Sequence changes in a computed minibinder for Bacillus guanylate kinase

The surface covered by this 63-residue minibinder is a mostly greasy patch on guanylate kinase from Bacillus, the enzyme that passes phosphate from ATP to GMP. Two neighbouring helical stretches of the target supply most of it, with charged residues scattered among the hydrophobic ones. The sequence modelled may be a single domain of the enzyme.

Target, guanylate kinase: MIYALVGKSCSGKSTVFKRLMELGFETTTSYTTRPKRPSEVDGKEYKFISVEEFHKKIDSIVAPRCYNDWFYGIDMTSIDDSKDQVVIVDPQGYRDLVEALGDHHVVGIYYMVPFPFRLVRGINRKDRLSELIRRFIADESDFQHIEREVDHIIYNLEFHSVLDATLEIIKGGSQK

Starting minibinder: MSEEEIIYLEIFPKSYGLLEKLKERAKEEKDDDGDPSKEEKIDKIEILLDFLKDEYDRTFPKR

Folding the sequences together gives this model.
Amino acid sequence: MIYALVGKSCSGKSTVFKRLMELGFETTTSYTTRPKRPSEVDGKEYKFISVEEFHKKIDSIVAPRCYNDWFYGIDMTSIDDSKDQVVIVDPQGYRDLVEALGDHHVVGIYYMVPFPFRLVRGINRKDRLSELIRRFIADESDFQHIEREVDHIIYNLEFHSVLDATLEIIKGGSQK
Amino acid sequence: MSEEEIIYLEIFPKSYGLLEKLKERAKEEKDDDGDPSKEEKIDKIEILLDFLKDEYDRTFPKR
């Protein structure tokens, strides 16, 4: 089963993803041409590659996206729906996974956090201001109707309960 | 008053104050290559202020 973690900027989805990997859950391979931040580790959430490498791999990429001239996508050969795998995707990436694999193989989990809380989180994280502003504005358009499309919604004001709720969904979904 | 309403009463003034500070800071910044113009940054911050207003009105609808 592929568990697609979906959420607006600063929704806590990356923290959940990181904790699931620490607990031993498998992930698909995601590529990006975005420059790696100093705090990021190559191969953890993304493999950071050149634009040339991305284009060479395009035939093996599922859910390709372009944000601010940077490319993102999932390595198709890393997808194994016979196993429980976790992946972070945007709404269109979620739709592309469902199209490619069928909705029987993909479980969408949407992390809902009201904008004021996400804004405070983003500023406290010291993210680049221009990128933060761009992401927040784009999210209001990109995430329209996603609540109606995913399988589960988790309301996230506190991280601890969010991880436990995610784990309950994965535990229940493996019985499908 | 619900616990959620109390939490929102605290977060809205904080969020608004942060965006106003960012707007004032954007007015003082010089333009750099590859960054949006000062005017574009200010306009985008105004859009985020509208998002806060919409969220506030949704949380505390007029009666």
């Amino acid at each position: 089963m592929i568990y697609a973690l979906v959420g607006k900027s600063c929704s806590g989805k990356s923290t959940v993803f990181k904790r699931l990997m620490e607990l031993g859950f498998e992930t698909t391979t995601s590529y990006t041409t975005r420059p790696k931040r100093p705090s990021e580790v190559d191969g953890k959430e993304y493999k950071f590659i050149s634009v040339e490498e991305f284009h060479k791999k395009i035939d093996s990429i599922v859910a390709p996206r372009c944000y601010n001239d940077w490319f993102y996508g999932i390595d198709m050969t890393s997808i194994d729906d016979s196993k429980d795998q976790v992946v972070i995707v945007d709404p269109q990436g979620y739709r592309d996974l469902v199209e490619a694999l069928g909705d029987h193989h993909v479980v969408g989990i949407y992390y809902m956090v009201p904008f004021p809380f996400r804004l405070v989180r983003g500023i406290n994280r010291k993210d680049r201001l221009s990128e933060l502003i761009r992401r927040f504005i784009a999210d209001e358009s990109d995430f329209q109707h996603i609540e109606r499309e995913v399988d589960h919604i988790i309301y996230n004001l506190e991280f601890h309960s969010v991880l436990d709720a995610t784990l309950e969904i994965i535990k229940g979904g493996s019985q499908k | 008053m619900s616990e959620e309403e109390i939490i929102y009463l605290e977060i809205f003034p904080k969020s608004y104050g942060l965006l106003e500070k960012l707007k004032e800071r954007a007015k003082e910044e010089k333009d750099d290559d590859g960054d949006p113009s000062k005017e574009e940054k200010i306009d985008k911050i105004e859009i985020l202020l509208d998002f806060l207003k919409d969220e506030y009105d949704r949380t505390f609808p007029k009666r």

On the target, the patch runs through P114, F115, P116, F117, L119, V120 and I123, then through L129, I133, I137 and E140, with Y155 at its edge. The binder laid two helices across it. Helix 1 placed I7, Y8, I11, F12, K14, S15, L18, L19 and L22 against the first stretch and L129, and Y8 also hydrogen-bonded to Y155. Helix 2 placed K44, I45, I47, L48, F51, L52 and E55 mainly against F115, I133 and I137. In the loop between them, D35 formed a salt bridge with the target's R128.

Structures and outcomes alike were computed: a structure prediction model's confidence in the interface stood in for the effect of each mutation, and nothing was measured. Whether any of these designs really binds is unknown. Each mutant below was built on the best design so far.

1. The first mutant carried K44→Q, near the start of helix 2, where the lysine had rested on the target's I133 and I137. Predicted binding was improved, and the mutation was carried forward. Q44 kept both isoleucine contacts, while I45 lost its steady contact with I133 and D35 gained a salt bridge with the target's R134. A likely reason is that glutamine is uncharged, so no positive charge had to sit against two aliphatic side chains.

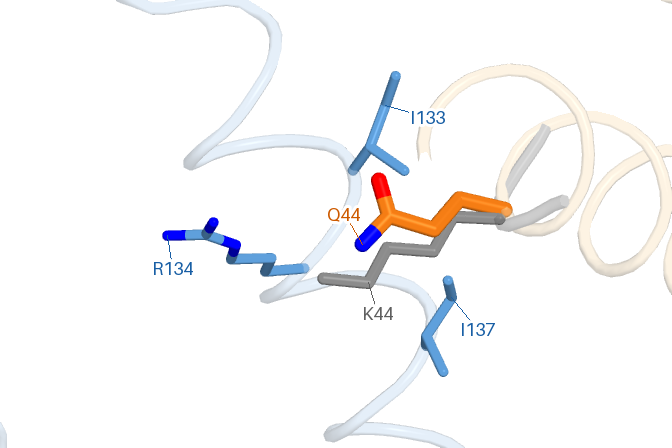
Close-up of K44→Q with target residues I133, R134 and I137; the old side chain is gray, the new one orange and the target's residues blue. Dashes in these pictures mark polar contacts in a single prediction; a bond that most other predictions lack is treated as absent in the text.

2. I11→G changed a residue in the middle of helix 1. The isoleucine had been in contact with the target's P116, F117 and V120. Predicted binding was strongly reduced, so I11 was kept. The model no longer placed this part of the interface with confidence, and no new contacts can be read from it. Glycine has no side chain to offer three hydrophobic neighbours, which probably accounts for much of the loss.

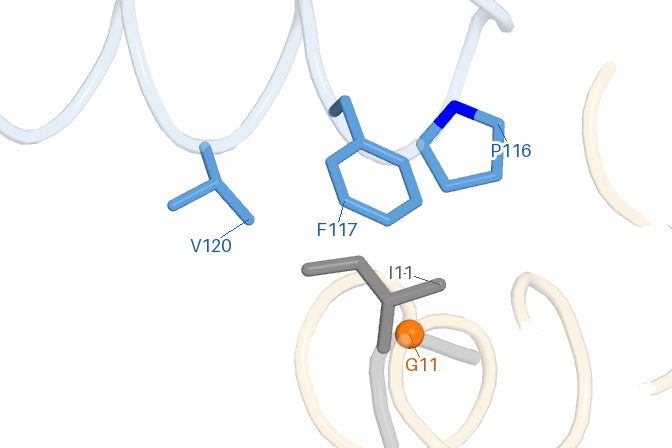
Close-up of I11→G with target residues P116, F117 and V120.

3. Two mutations in helix 2 were made together, Q44→N/L48→F. Q44 had lain against I133 and I137, and L48 against F115 and I133. This mutant's predicted binding was strongly reduced, and neither mutation was kept. Neither new side chain had a confidently modelled position. Asparagine is shorter than glutamine and phenylalanine bulkier than leucine, so either could have disturbed the fit; the pair does not show which one did.

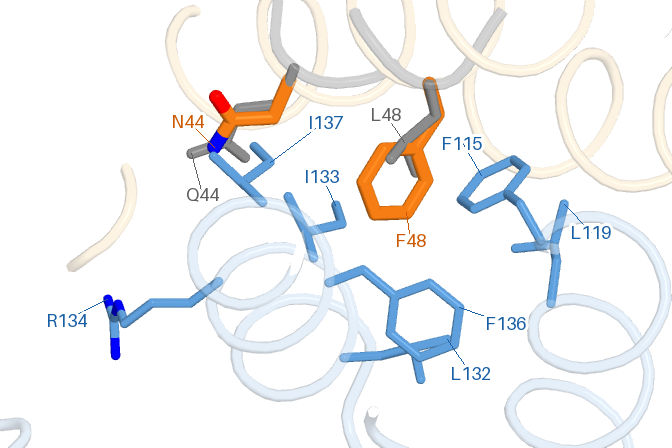
Close-up of L48→F and Q44→N with target residues F115, L119, L132, I133, R134, F136 and I137.

4. S15→A/D43→E paired a change on helix 1 with one on helix 2. S15 had touched the target's P116, whereas D43 had no steady contact with the target. Predicted binding was essentially unchanged, and the best design so far kept S15 and D43. A15 still met P116, and E43, like D43, made no steady contact. Elsewhere L48 gained I137 and Y8 lost its hydrogen bond to Y155. Serine and alanine are both small, which may be why P116 accommodated either.

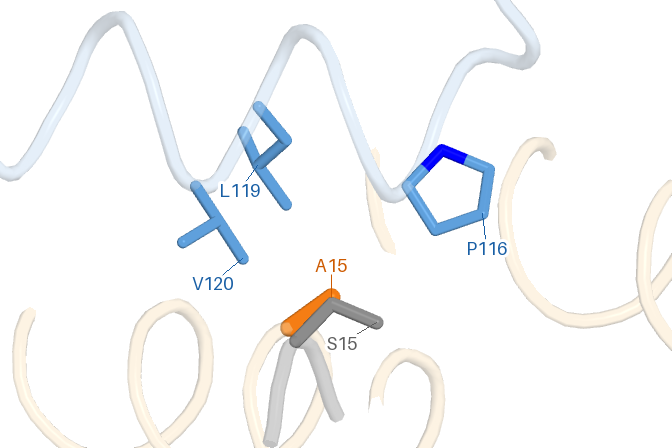
Close-up of S15→A with target residues P116, L119 and V120.

5. With K14→N, the mutation fell on helix 1 at a lysine that had been in contact with V120. The result was strongly reduced predicted binding, and K14 stayed. N14 made no steady contact with the target. Three other interactions disappeared as well: the Y8 hydrogen bond to Y155, the L18 contact with V120 and the D35 salt bridge with R134. Asparagine lacks lysine's long hydrocarbon chain, so it was probably too short and too polar to replace the contact with V120.

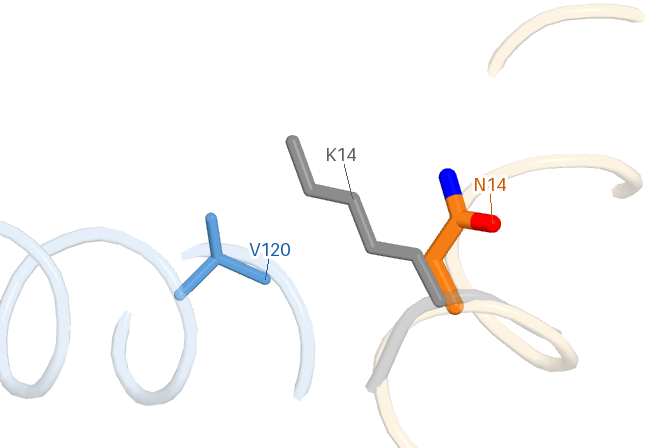
Close-up of K14→N with target residue V120.

6. I45→W put a large aromatic residue on helix 2 in place of an isoleucine that made only marginal contact with I133. Here predicted binding was reduced, and the best design so far kept I45. W45 found no steady contact of its own. E55 gained P114, but the Y8 hydrogen bond to Y155 and the D35 salt bridge with R134 were both lost. The likeliest explanation is size: tryptophan is much bulkier than isoleucine and may not have been accommodated here.

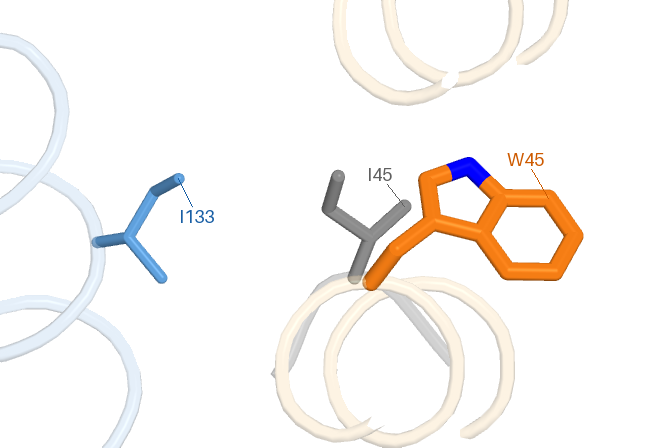
Close-up of I45→W with target residue I133.

7. The next mutant combined L18→I on helix 1 with K41→M near the start of helix 2. L18 had packed against V120 and I123, while K41 had no steady contact with the target. Predicted binding was improved, and both mutations were carried forward. I18 held the same two contacts, and M41 now reached the target's S130. Exchanging a charged side chain for a hydrophobic one may have helped at position 41, but the two mutations were not tested apart, so neither can be credited alone.

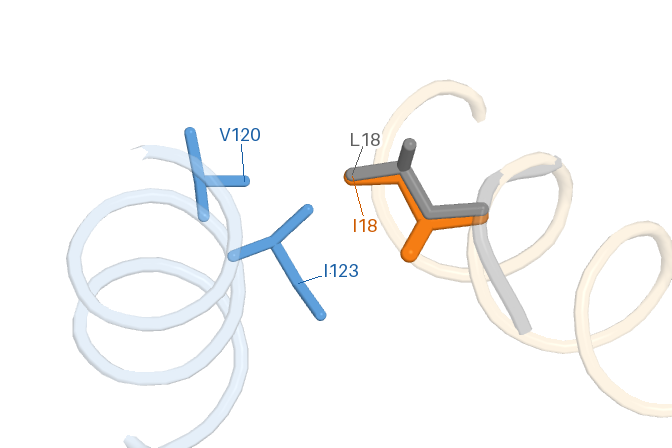
Close-up of L18→I with target residues V120 and I123.

8. L48→M altered a helix 2 leucine that sat among F115, I133 and I137. Although both side chains are hydrophobic, predicted binding was strongly reduced, and L48 was retained. M48 kept all three neighbours and also touched F136, so the contacts do not explain the drop. Methionine's longer, more flexible side chain may have settled less firmly than leucine's, though this is only an inference.

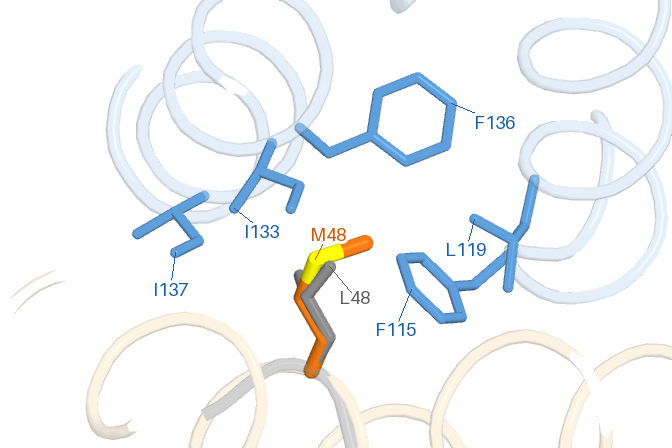
Close-up of L48→M with target residues F115, L119, I133, F136 and I137.

9. P36→L replaced a proline in the loop joining the helices, where it had touched S130. Predicted binding was reduced, and P36 remained in the best design so far. Yet L36 still met S130, and other interactions appeared: I18 with L119, L22 with I123, and a D33 hydrogen bond to the backbone of L129. The contacts alone would not have suggested a loss. One possibility is that the loop became less rigid without proline's ring.

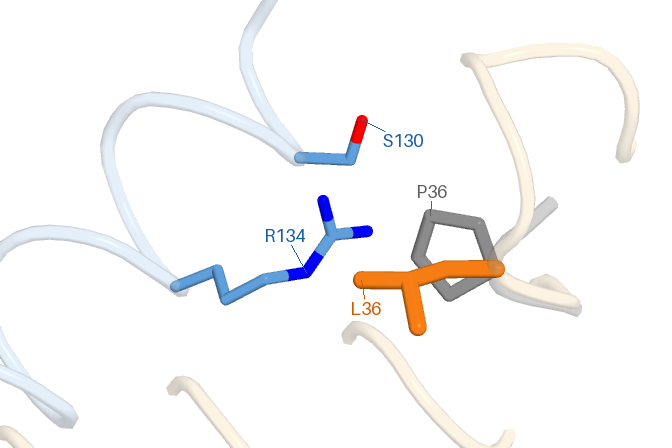
Close-up of P36→L with target residues S130 and R134.

10. In I11→W, the helix 1 isoleucine that contacted P116, F117 and V120 gave way to the largest of the natural side chains. Predicted binding was strongly reduced, and the mutation was dropped. No confident placement of W11 emerged, so its contacts cannot be described. Tryptophan is hydrophobic enough for these neighbours, which makes its bulk the more probable problem.

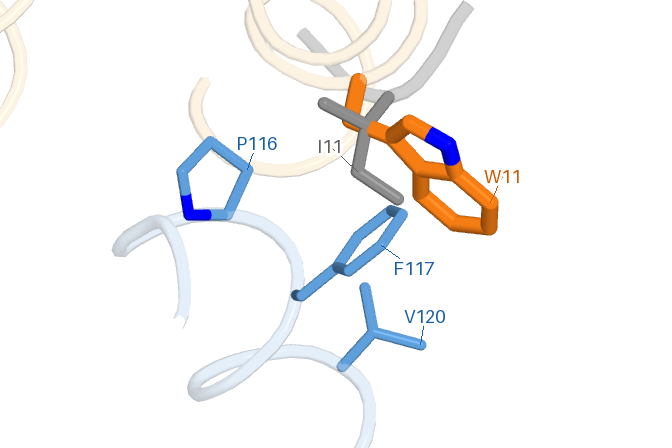
Close-up of I11→W with target residues P116, F117 and V120.

11. I11→L/L52→M changed one hydrophobic residue on each helix. I11 had touched P116, F117 and V120; L52 had touched F115 and P116. This mutant showed strongly reduced predicted binding, and both original residues were kept. L11 retained only F117, and M52 only F115. Contacts were also lost between K14 and V120, F51 and F115, and E55 and P116, while E4 gained L157, Y8 gained P116 and I45 gained I133. Both new side chains are hydrophobic, so a difference in shape is the likelier cause, but the pair leaves open which one mattered.

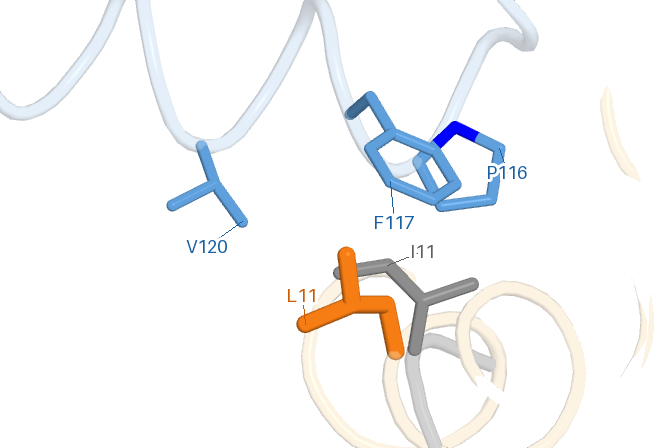
Close-up of I11→L with target residues P116, F117 and V120.

12. L22→I/F51→I again touched both helices. L22 had met L129, and F51 had met F115, I137 and E140. Predicted binding was essentially unchanged, and the best design so far kept L22 and F51. I22 stayed on L129, while I51 held F115 and E140 but no longer reached I137. New contacts from M41 and I45 to I133, and from L48 to F136, may have offset that loss.

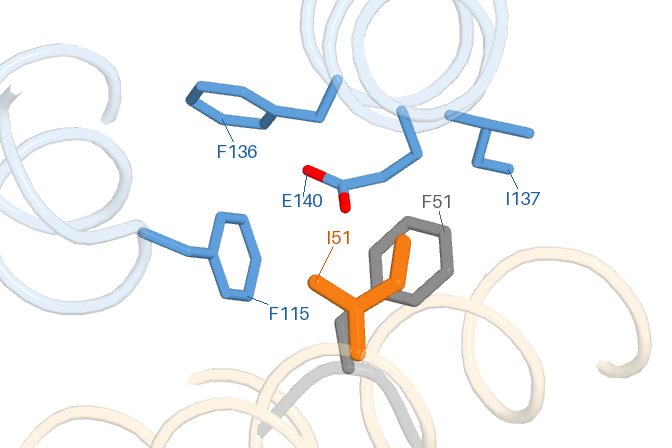
Close-up of F51→I with target residues F115, F136, I137 and E140.

13. T59→I lay towards the end of the binder's chain, on helix 2, at a position with no steady target contact. Predicted binding was improved, and I59 joined the best design so far. I59 did not touch the target either. The differences appeared on helix 1, where E4 and Y8 gained L157 and I7 gained E158, while K14 lost its steady contact with V120. Any benefit must therefore be indirect; the more hydrophobic side chain may suit the binder's own fold, but the contacts do not show this.

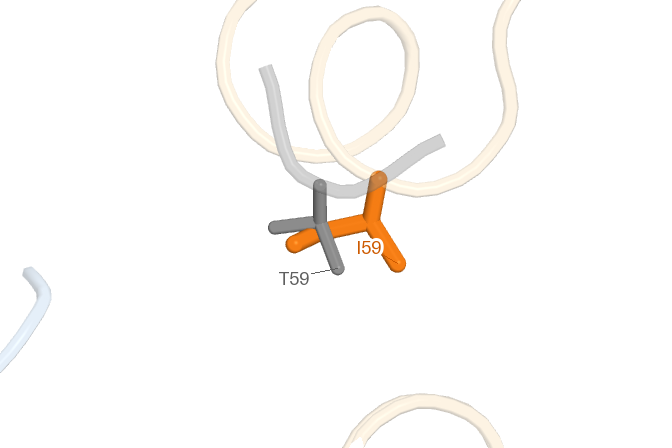
Close-up of T59→I, with no target residue close enough to be drawn.

14. I11→M tested another hydrophobic side chain at the centre of helix 1, where isoleucine contacted P116, F117 and V120. Predicted binding was strongly reduced, and I11 was kept. M11 still met P116 and V120 but not F117. I7 gained P114, Y8 gained P116 and K14 regained V120, whereas E4 lost both its hydrogen bond to Y155 and its contact with L157, and I7 lost E158. Methionine is unbranched and more flexible than isoleucine, which may make it a poorer fit here.

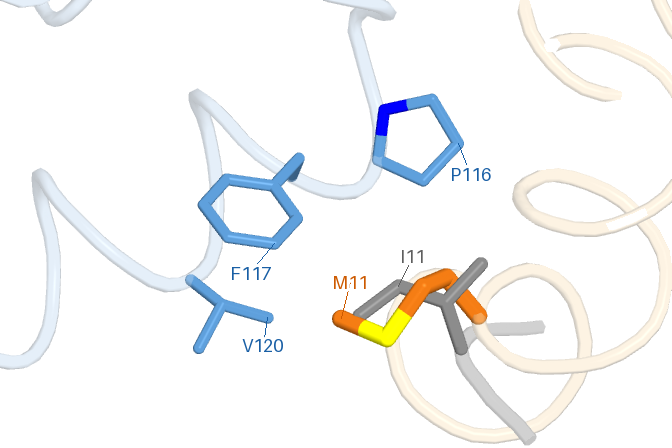
Close-up of I11→M with target residues P116, F117 and V120.

15. F51→V shortened the helix 2 phenylalanine that lay against F115, I137 and E140. Predicted binding was reduced, and F51 stayed in place. V51 kept F115 and E140 but lost I137. K14 regained V120, while E4 lost Y155 and L157 and I7 lost E158. Valine is much smaller than phenylalanine and probably covered too little of the surface. The missing I137 contact cannot be the whole story, since I51 had lacked it too, in a pair that left the prediction unchanged.

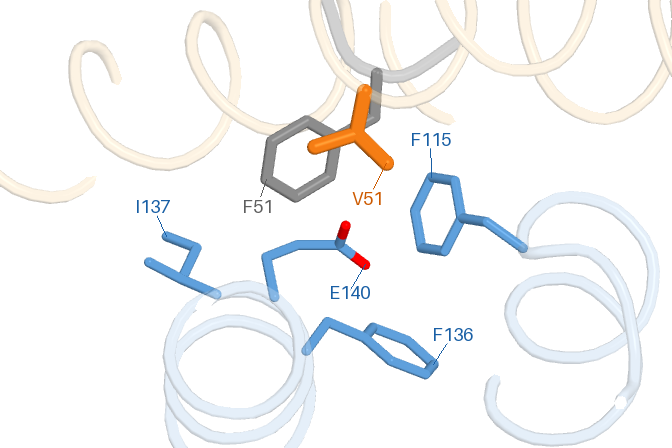
Close-up of F51→V with target residues F115, F136, I137 and E140.

16. I11→M/F51→I joined two changes on opposite helices. The old I11 touched P116, F117 and V120, and the old F51 touched F115, I137 and E140. Predicted binding was strongly reduced, and neither mutation was kept. M11 held all three of its neighbours this time, and I51 held F115 and E140. S15 and E55 gained hydrogen bonds to the backbones of P116 and F115, while E4 lost Y155 and L157 and I7 lost E158. I11→M alone had given a similarly large drop on the same background, so it probably accounts for much of this one.

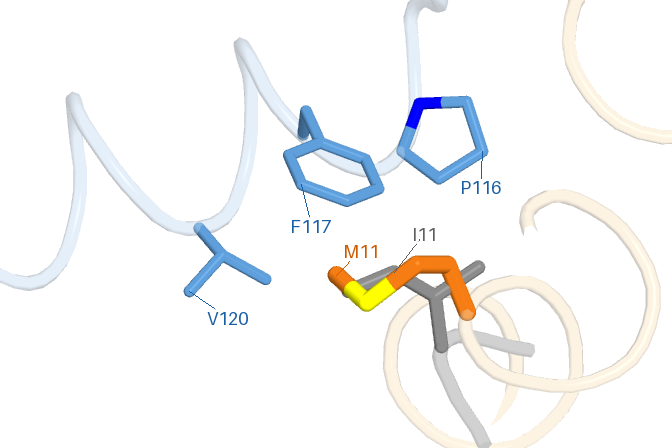
Close-up of I11→M, from the mutant that also carried F51→I, with target residues P116, F117 and V120.

17. K14→Y exchanged the helix 1 lysine, by now only marginally in contact with V120, for an aromatic residue. Predicted binding was strongly reduced, and K14 was retained. Y14 made no steady contact with the target. S15 gained a hydrogen bond to the backbone of P116, but E4 lost L157, I7 lost E158 and I18 lost V120. A rigid aromatic ring is a poor stand-in for lysine's slender, flexible chain, which may be why the neighbouring contacts suffered.

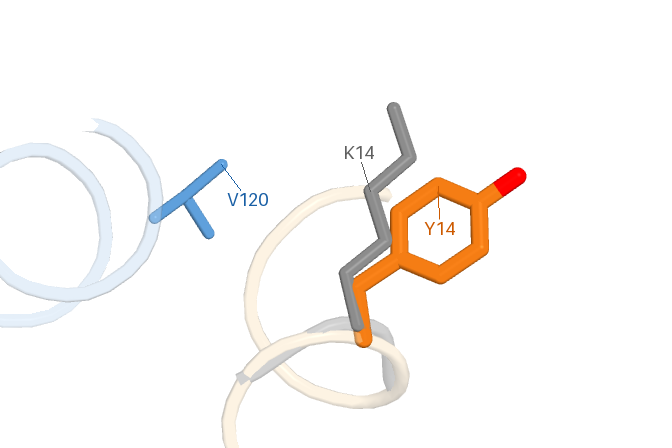
Close-up of K14→Y with target residue V120.

The best design overall was the one from mutant 13, which carried K44→Q, L18→I, K41→M and T59→I. Its predicted binding was strongly improved over the starting design, and its interface was modelled with confidence.

Final minibinder: MSEEEIIYLEIFPKSYGILEKLKERAKEEKDDDGDPSKEEMIDQIEILLDFLKDEYDRIFPKR

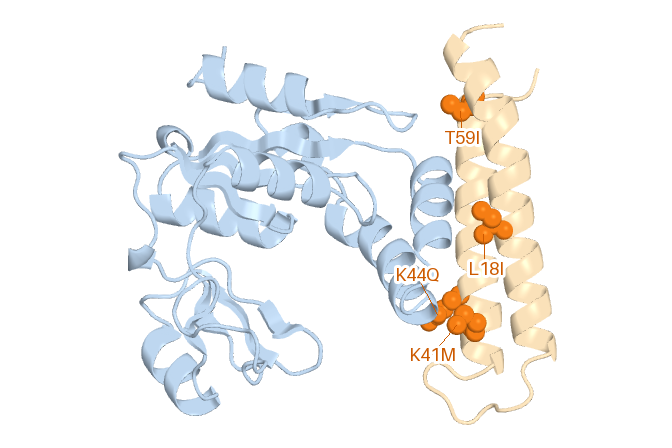
The whole final complex, with the target pale blue, the binder pale orange and the side chains that differ from the start shown as orange spheres.

Taken together, the predictions favor a binder that meets this patch with closely fitted hydrophobic side chains on two helices. On helix 1, I11 is the most demanding position: glycine, tryptophan and methionine each strongly reduced predicted binding against P116, F117 and V120, and leucine did no better when paired with L52→M. On helix 2, L48 plays a similar part among F115, I133, F136 and I137. Methionine alone was strongly unfavorable there, while phenylalanine was tried only alongside Q44→N. At both positions, being hydrophobic was not enough.

Position 51 favors a large hydrophobic residue facing F115, I137 and E140. Valine was unfavorable, though isoleucine was tolerated in combination with L22→I. Beside I133 and I137, position 44 favors uncharged glutamine over lysine. Position 14 favors lysine, since both asparagine and tyrosine cost a great deal, even though its contact with V120 came and went. Position 15, facing P116, seems to accept a small residue, either serine or alanine, and tryptophan is best avoided at position 45.

Some lessons are less certain. Isoleucine at 18 and methionine at 41 were favorable only as a pair, and the benefit of I59 has no direct contact to explain it. In the loop, P36 was preferred to leucine. At the edges, E4 hydrogen-bonds to the target's Y155 and D35 forms a salt bridge with its R134; these look like useful polar anchors, but neither binder residue was itself mutated.